Interviewer: The target is a fatty acid-binding protein-like molecule from Pyroglyphidae mites: MAIEGKYEMESSEHFEEFVKEMGLEVDMTNIDLSKTSTMEISKDGDSYLIKSNTAGIIHEIKFKLDDEFDDDMNGHKFKNIVKMDGDNKMVQTKTSIDGGKVVNVLREFTDNGCTVKSTYNNVTWTRVYKRV

The starting binder is an antibody Fv, numbered sequentially along each chain: VH: DVQLQESGPSLVKPSQTLSLTCSVTGDSITLGFLSWIRKFPGNRLEYMGYVSFFGIKFYNPSLKSRISITRDTSKNQYYLDLNSVTTEDTATYYCANNKLQYWGQGTLVTVSA VL: DIVLTQSPATLSVTPGNSVSLSCRASQSVSNYLHWYQQKSHESPRLLIKYASTLESGIPSRFRGRGRGTRFRLSINSVETEDFGMYFCQQDLSQLLTFGGGTKLEIK

Computed backbone of the complex, before any changes:
Amino acid sequence: MAIEGKYEMESSEHFEEFVKEMGLEVDMTNIDLSKTSTMEISKDGDSYLIKSNTAGIIHEIKFKLDDEFDDDMNGHKFKNIVKMDGDNKMVQTKTSIDGGKVVNVLREFTDNGCTVKSTYNNVTWTRVYKRV
Amino acid sequence: DVQLQESGPSLVKPSQTLSLTCSVTGDSITLGFLSWIRKFPGNRLEYMGYVSFFGIKFYNPSLKSRISITRDTSKNQYYLDLNSVTTEDTATYYCANNKLQYWGQGTLVTVSA
Amino acid sequence: DIVLTQSPATLSVTPGNSVSLSCRASQSVSNYLHWYQQKSHESPRLLIKYASTLESGIPSRFRGRGRGTRFRLSINSVETEDFGMYFCQQDLSQLLTFGGGTKLEIK
Repeated sequence: MAIEGKYEMESSEHFEEFVKEMGLEVDMTNIDLSKTSTMEISKDGDSYLIKSNTAGIIHEIKFKLDDEFDDDMNGHKFKNIVKMDGDNKMVQTKTSIDGGKVVNVLREFTDNGCTVKSTYNNVTWTRVYKRV
Repeated sequence: DVQLQESGPSLVKPSQTLSLTCSVTGDSITLGFLSWIRKFPGNRLEYMGYVSFFGIKFYNPSLKSRISITRDTSKNQYYLDLNSVTTEDTATYYCANNKLQYWGQGTLVTVSA
Repeated sequence: DIVLTQSPATLSVTPGNSVSLSCRASQSVSNYLHWYQQKSHESPRLLIKYASTLESGIPSRFRGRGRGTRFRLSINSVETEDFGMYFCQQDLSQLLTFGGGTKLEIK
């Protein structure tokens, strides 16, 4: 199945718990991540581009599978590697530059959408996207 | 591009709370997070902390007992509160985006009896 | 805290000459070291990001180099508009720190 395309978020669960487990304070008062959030995945040769809009916050990553790349999420610096598990699971390991935190991101694709699970210390932030 | 503007009182008395507002306008309001930085007399810069759009916060440990950085997403405004000020808090206060690429004009706050 | 030490504190130069400013970090910051210019009555202006990448709109006479603990900012053929303060800044850690600055002034 092709993973390229546009996705709209239908649900988000446990974002506050995930951020708190990372050791950060968070206040989601009056913010619903499932409104106005999108993800677009494209591929140019061997390179993937994932462009996320999460409640108006734009974040892009560009990478090749199995090649390490750096990411800066709001001042938090990570080294990343992305692998495919079969044809429908994209597995991303994020390691903080200081080496102290490891975040695992699993994107599981179906014909209807994508479920994204970000896990740290057994706390999982789950996002469900539909294909558009 | 984003535009940032600090506002608030220019004079605060010792032991009071210094309160500033950063108003955000422009092409995109997607900042990642909003930082506060101050510049003391003598040109020393100090990073104070940040708040993200989602309310994720970081405070300089040297200020942690006195500082609060908050935001109002409906107004595109970000706030700095610094409690129990002394004359040593006299500085020019700036807000800036997460990469410190866009800065406000700065506002001088004098703490004096 | 990651301490950034800039030298010299003051650098006097005749326009047209070239200069080099130093920034030393108390521990490695990899390439997470950035350079700012601040003129009187203005906000800081980003010049160089990630040690050596020129920010858009900054003249090519500015050049950054270094990695780890030792960094330099060079200005080839200083112009009168270049006089002011220069700061290095690291963001490897969440607690961003700045150097003490180098004042570039006319000789």

Where do they meet?

Designer: VH CDR-H2 lies against a hydrophobic patch of the target, including Phe15, Val19, Leu24 and Ile57, and the loop carrying Glu25 and Asp27. VL and other VH residues meet a more polar stretch, from Asp72 to Lys77. All structures and outcomes here are model predictions, untested by experiment.

Interviewer: VL Tyr32, in CDR-L1, rests against target Lys77. What does Tyr32→His do?

Designer: Predicted affinity is lower, and the complex has no reliable pose. The smaller, more polar ring may cover the lysine's hydrocarbon stem less well.

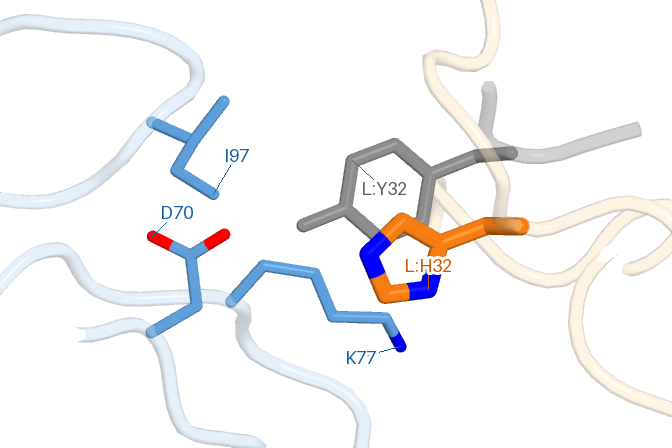
VL Tyr32→His near target Asp70, Lys77 and Ile97, with the old side chain gray, the new one orange and target residues blue. Each close-up shows one of several predicted models, with close polar atoms joined by dashes; the text goes by what most predictions agree on, which may be fewer bonds.

Interviewer: And VL Thr53→Asn, in CDR-L2, where threonine makes no lasting target contact?

Designer: Predicted affinity is about the same. Asparagine doesn't engage the target either, so the baseline keeps threonine.

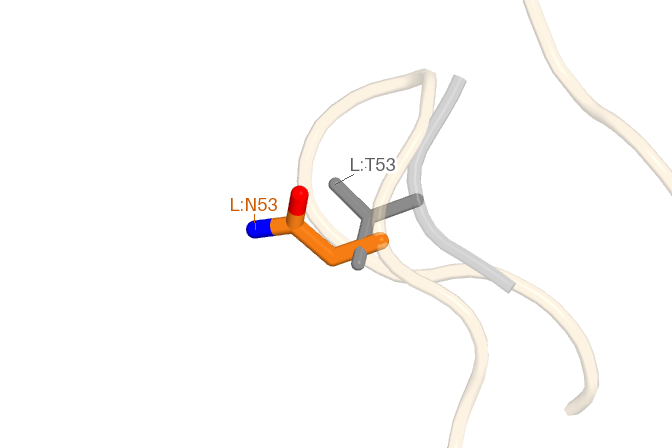
VL Thr53→Asn, with no target residue near enough to draw.

Interviewer: VH Ile56, in CDR-H2, nestles against target Val19, Leu24 and Val26. What about Ile56→Phe?

Designer: That lowers predicted affinity and leaves the binding geometry uncertain. Phenylalanine is hydrophobic too, but its ring may not fit where branched isoleucine does.

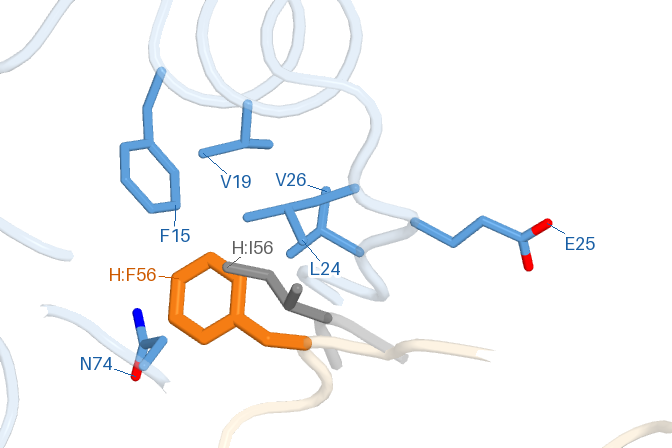
VH Ile56→Phe among target Phe15, Val19, Leu24 and Val26.

Interviewer: Back at the tyrosine on target Lys77, how does VL Tyr32→Arg fare?

Designer: Predicted affinity is lower, with no dependable placement. Arginine removes the aromatic ring and brings positive charge toward the lysine; either could hurt.

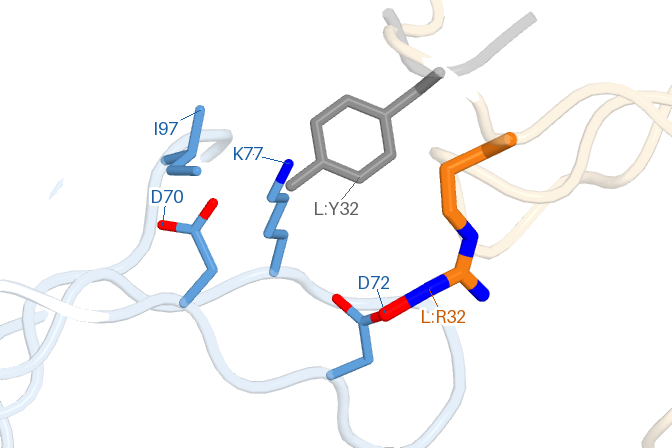
VL Tyr32→Arg beside target Asp70, Asp72, Lys77 and Ile97.

Interviewer: VH Gly55 grazes target Glu25, Val26 and Asp27, while VH Lys57 hydrogen-bonds to Glu25, backbone to backbone. What comes of Gly55→Asn + Lys57→Glu?

Designer: Much lower predicted affinity, and no trustworthy pose. Asparagine might crowd the CDR-H2 turn, and glutamate might repel the acidic target loop, but this variant can't separate the two.

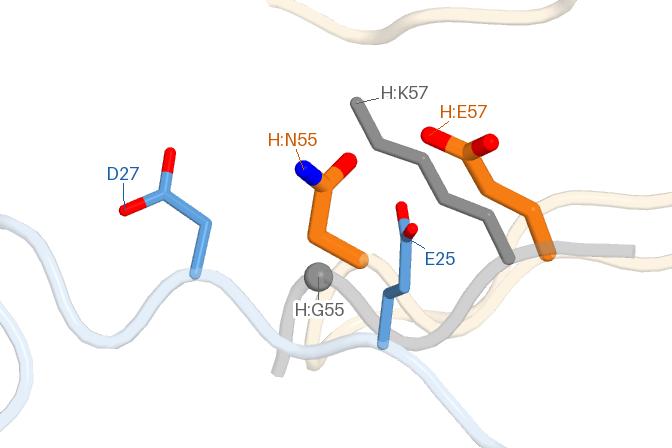
VH Gly55→Asn + Lys57→Glu opposite target Glu25 and Asp27.

Interviewer: VH Phe54 touches target Phe15, Met28, Leu33, Thr54, Ala55 and Ile57, and shares a backbone hydrogen bond with Asp27. What happens with Phe54→Val?

Designer: Predicted affinity is higher, and this becomes the baseline. Valine touches only target Phe15 and Ile57, and the bond to Asp27 now comes from VH Gly55. VH Tyr50 and VL Gln94 gain hydrogen bonds to the backbone of target Asn74. Perhaps the smaller side chain lets the whole Fv settle more favorably.

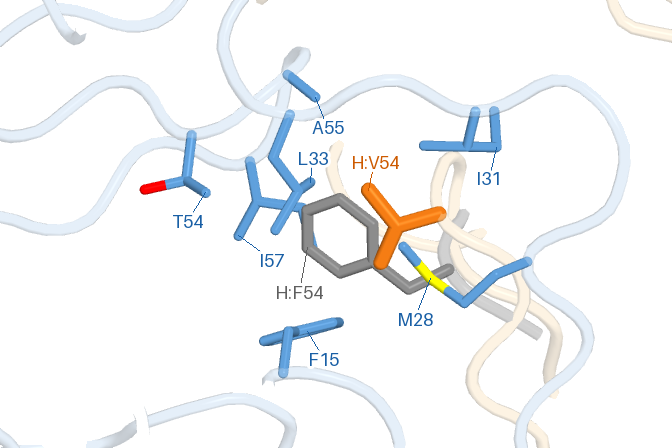
VH Phe54→Val near target Phe15, Met28, Leu33 and Ile57.

Interviewer: VH Phe33, in CDR-H1, leans on target Asn74. What does Phe33→His give?

Designer: Little change in predicted affinity, so phenylalanine stays. Histidine keeps the packing and hydrogen-bonds to Asn74, but VL Gln94 loses its bond to that residue's backbone. The gain and loss may cancel.

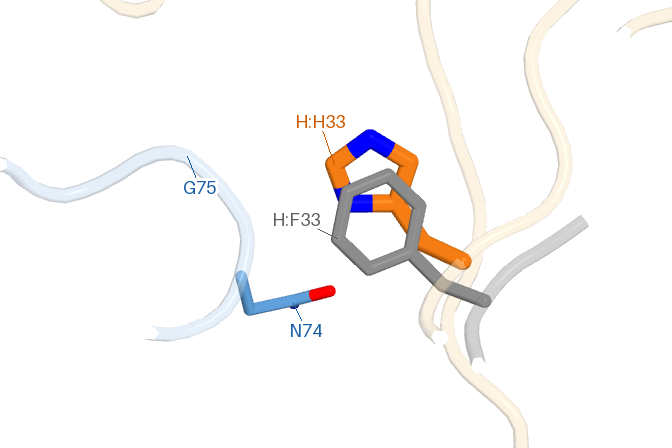
VH Phe33→His beside target Asn74 and Gly75.

Interviewer: What if VL Tyr32→Asn replaces the ring lying on target Lys77?

Designer: Predicted affinity is far lower, and the pose is unresolved. Histidine, arginine and asparagine differ in size and charge yet all lose, suggesting that tyrosine's broad aromatic face matters.

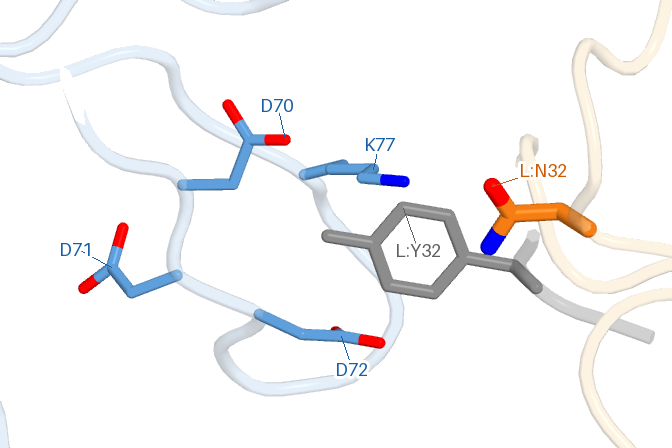
VL Tyr32→Asn near target Asp70, Asp72 and Lys77.

Interviewer: VH Ile29, in CDR-H1, contacts target Ile58. How about Ile29→Trp?

Designer: Predicted affinity holds roughly level, and the baseline stands. Tryptophan finds no stable target contact, and VL Gln94 loses its bond to target Asn74. The Ile58 contact seems dispensable.

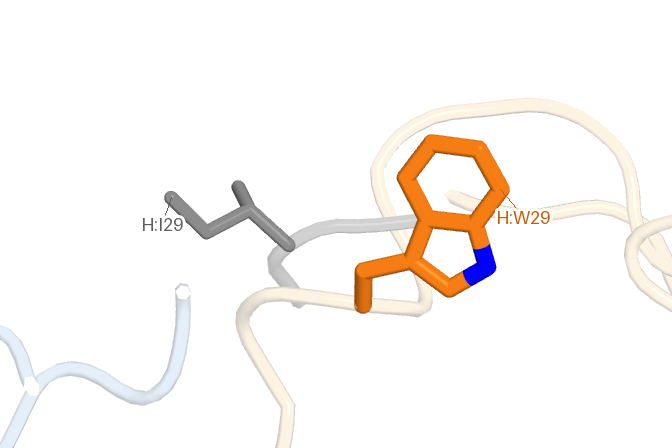
VH Ile29→Trp, with the old binder overlaid on the new pose and no target residue within drawing range.

Interviewer: With valine next to the turn, VH Ile56 touches target Phe15 as well as Val19, Leu24 and Val26. What does Ile56→Phe do in this setting?

Designer: It gives much lower predicted affinity, again without a credible pose. Shrinking VH residue 54 apparently makes no usable room for a ring here.

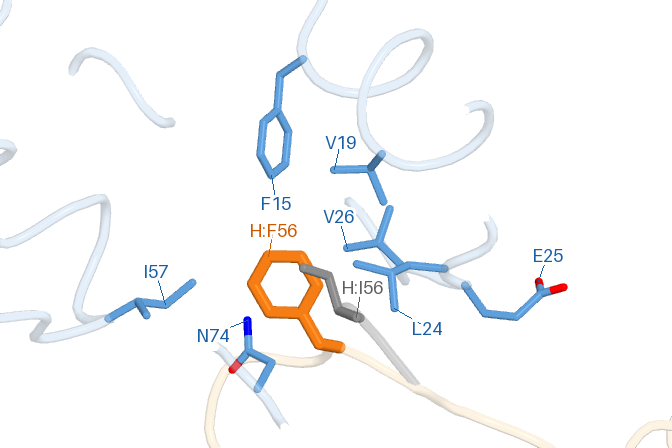
VH Ile56→Phe amid target Phe15, Val19, Leu24, Val26 and Ile57.

Interviewer: And VH Gly55→Asp, at the glycine whose backbone bonds to that of target Asp27?

Designer: Predicted affinity falls sharply, and no clear binding mode emerges. Aspartate could repel Asp27, or any side chain could strain a turn that needs glycine. Strain would also fit the earlier asparagine variant, though that included another replacement.

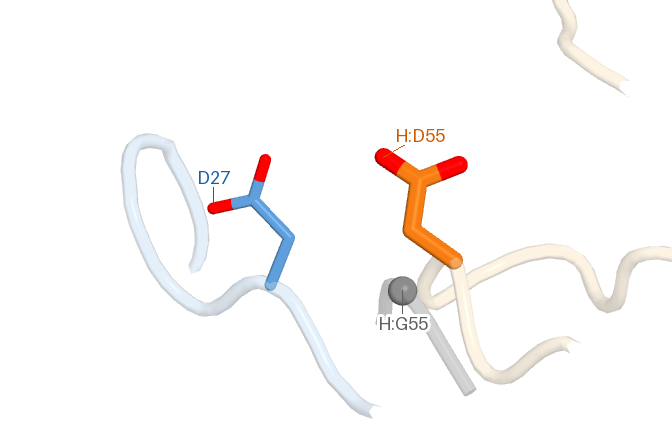
VH Gly55→Asp next to target Asp27.

Interviewer: VL Asp91, in CDR-L3, hydrogen-bonds through its backbone to target Lys77, but sits near the like charge of target Asp72. What follows from Asp91→Gly?

Designer: Predicted affinity is far lower, and the placement is uncertain. Any relief from repulsion seems outweighed. Glycine may loosen the loop, and it removes a charge that formed a salt bridge with Lys77 in the starting design.

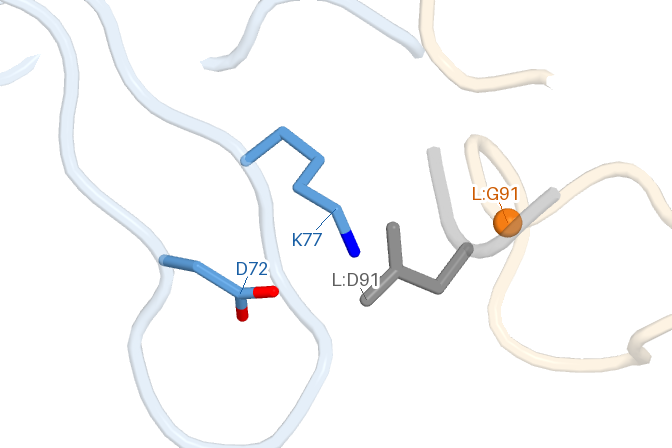
VL Asp91→Gly near target Asp72 and Lys77.

Interviewer: Where isoleucine meets target Phe15, Val19, Leu24 and Val26, what does VH Ile56→Ser do?

Designer: Predicted affinity drops a long way, with no convincing pose. Small, polar serine probably leaves the patch poorly covered. Taken with phenylalanine, this suggests that both shape and hydrophobicity count.

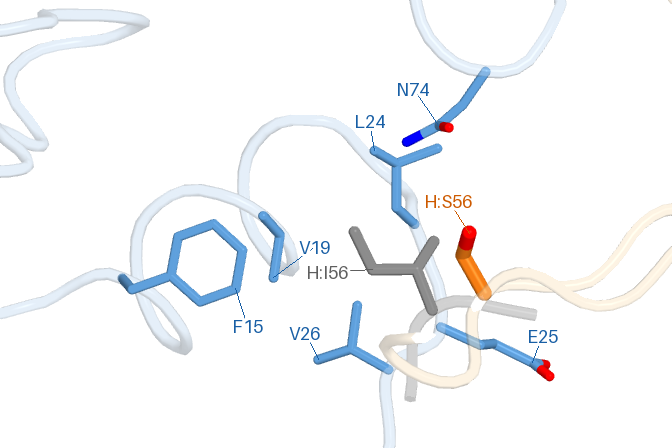
VH Ile56→Ser facing target Phe15, Val19, Leu24 and Val26.

Interviewer: VL Gln94, in CDR-L3, lies against target His76 and hydrogen-bonds to it and to the Asn74 backbone. How does Gln94→Leu turn out?

Designer: Predicted affinity is higher, so leucine joins the baseline. It gives up those bonds and presses against target Gly75 and His76, while VH Phe58 gains contact with target Leu24. Burying nonpolar surface may be worth more here than hydrogen bonds that compete with water.

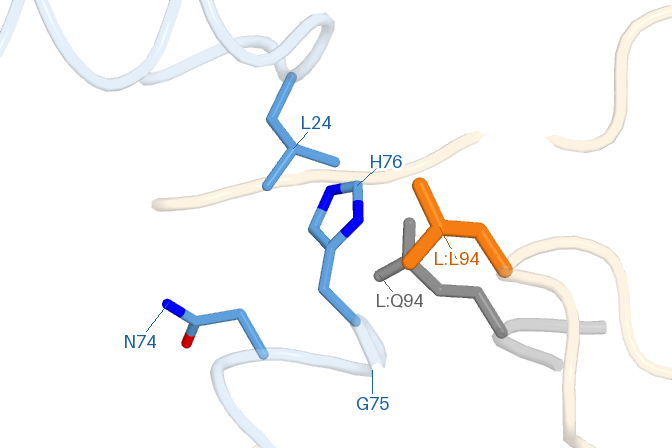
VL Gln94→Leu beside target Leu24, Asn74, Gly75 and His76.

Interviewer: VH Lys57 rests on target Glu25, and their backbones are hydrogen-bonded. What about Lys57→Ile?

Designer: Predicted affinity rises, and the replacement is carried forward. Isoleucine keeps both interactions, while VL Leu92 loses a contact with target Lys77. The contacts don't explain the gain, though a beta-branched residue might steady the extended backbone.

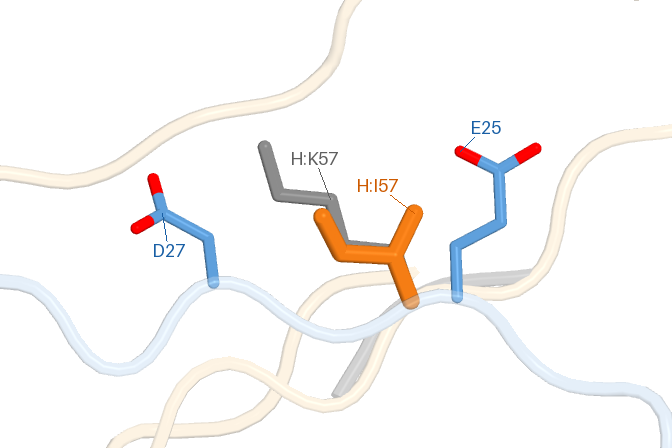
VH Lys57→Ile alongside target Glu25 and Asp27.

Interviewer: In CDR-H2, VH Phe53 touches target Ile31 and VH Tyr59 touches target Glu25. What is the effect of Phe53→Ile + Tyr59→Lys?

Designer: The pair has higher predicted affinity and becomes the baseline. Isoleucine sits against target Gly56 and Ile57, and lysine keeps the Glu25 packing while adding a salt bridge to it. VH Lys99 also regains the salt bridge to target Asp72 seen at the start. Better fit and charge pairing are both plausible, but neither replacement can be credited alone.

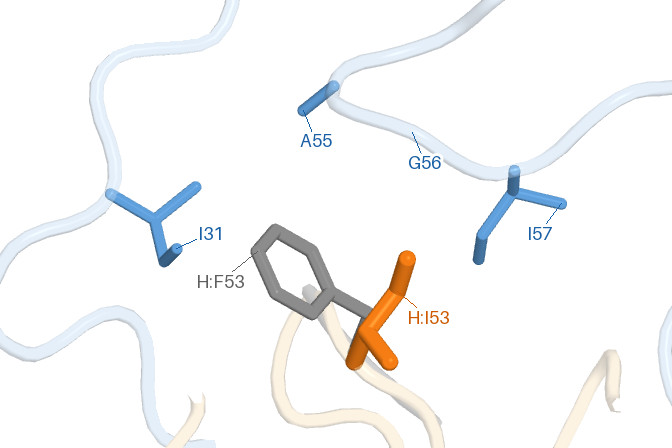
VH Phe53→Ile near target Ile31, Ala55, Gly56 and Ile57.

Interviewer: VH Phe58 lies on target Leu24. What does Phe58→Trp change?

Designer: Predicted affinity is essentially unchanged, so phenylalanine remains. Tryptophan meets the same leucine, and its extra surface seems to add little.

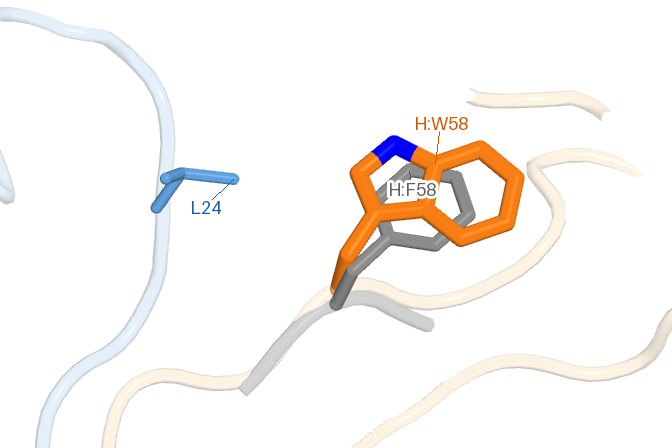
VH Phe58→Trp against target Leu24.

Interviewer: Which design is best overall?

Designer: The one carrying VH Phe53→Ile + Phe54→Val + Lys57→Ile + Tyr59→Lys and VL Gln94→Leu. Its predicted affinity is far higher than the start's, and its interface is modelled with confidence. The sequence is: VH: DVQLQESGPSLVKPSQTLSLTCSVTGDSITLGFLSWIRKFPGNRLEYMGYVSIVGIIFKNPSLKSRISITRDTSKNQYYLDLNSVTTEDTATYYCANNKLQYWGQGTLVTVSA VL: DIVLTQSPATLSVTPGNSVSLSCRASQSVSNYLHWYQQKSHESPRLLIKYASTLESGIPSRFRGRGRGTRFRLSINSVETEDFGMYFCQQDLSLLLTFGGGTKLEIK

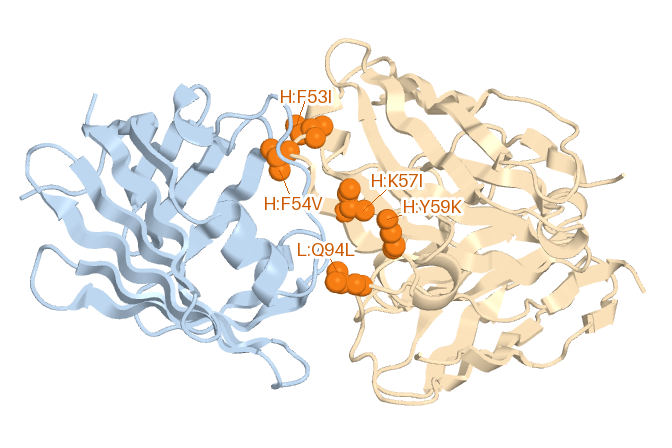
The final complex, target pale blue and binder pale orange, with side chains that differ from the start as orange spheres.

Interviewer: So what does this target want from a binder?

Designer: The predictions favor compact, branched hydrophobic side chains in CDR-H2: VH Ile56 on target Phe15, Val19 and Leu24, and VH Val54 by target Ala55 and Ile57. VH Gly55 and Ile57 hold the target's acidic loop through backbone hydrogen bonds. VH Ile53 and Lys59, the latter facing target Glu25, are supported only as a pair.

On the polar stretch, they favor VL Tyr32 and Asp91 at target Lys77, and nonpolar VL Leu94 on target Gly75 and His76. VH Tyr50 bonds to target Asn74 and VH Lys99 pairs with target Asp72, though neither is varied here.

They disfavor phenylalanine or serine at VH 56, aspartate at VH 55, glycine at VL 91, and trading VL Tyr32 for histidine, arginine or asparagine. Extra bulk at VH 29 or 58 brings no predicted benefit.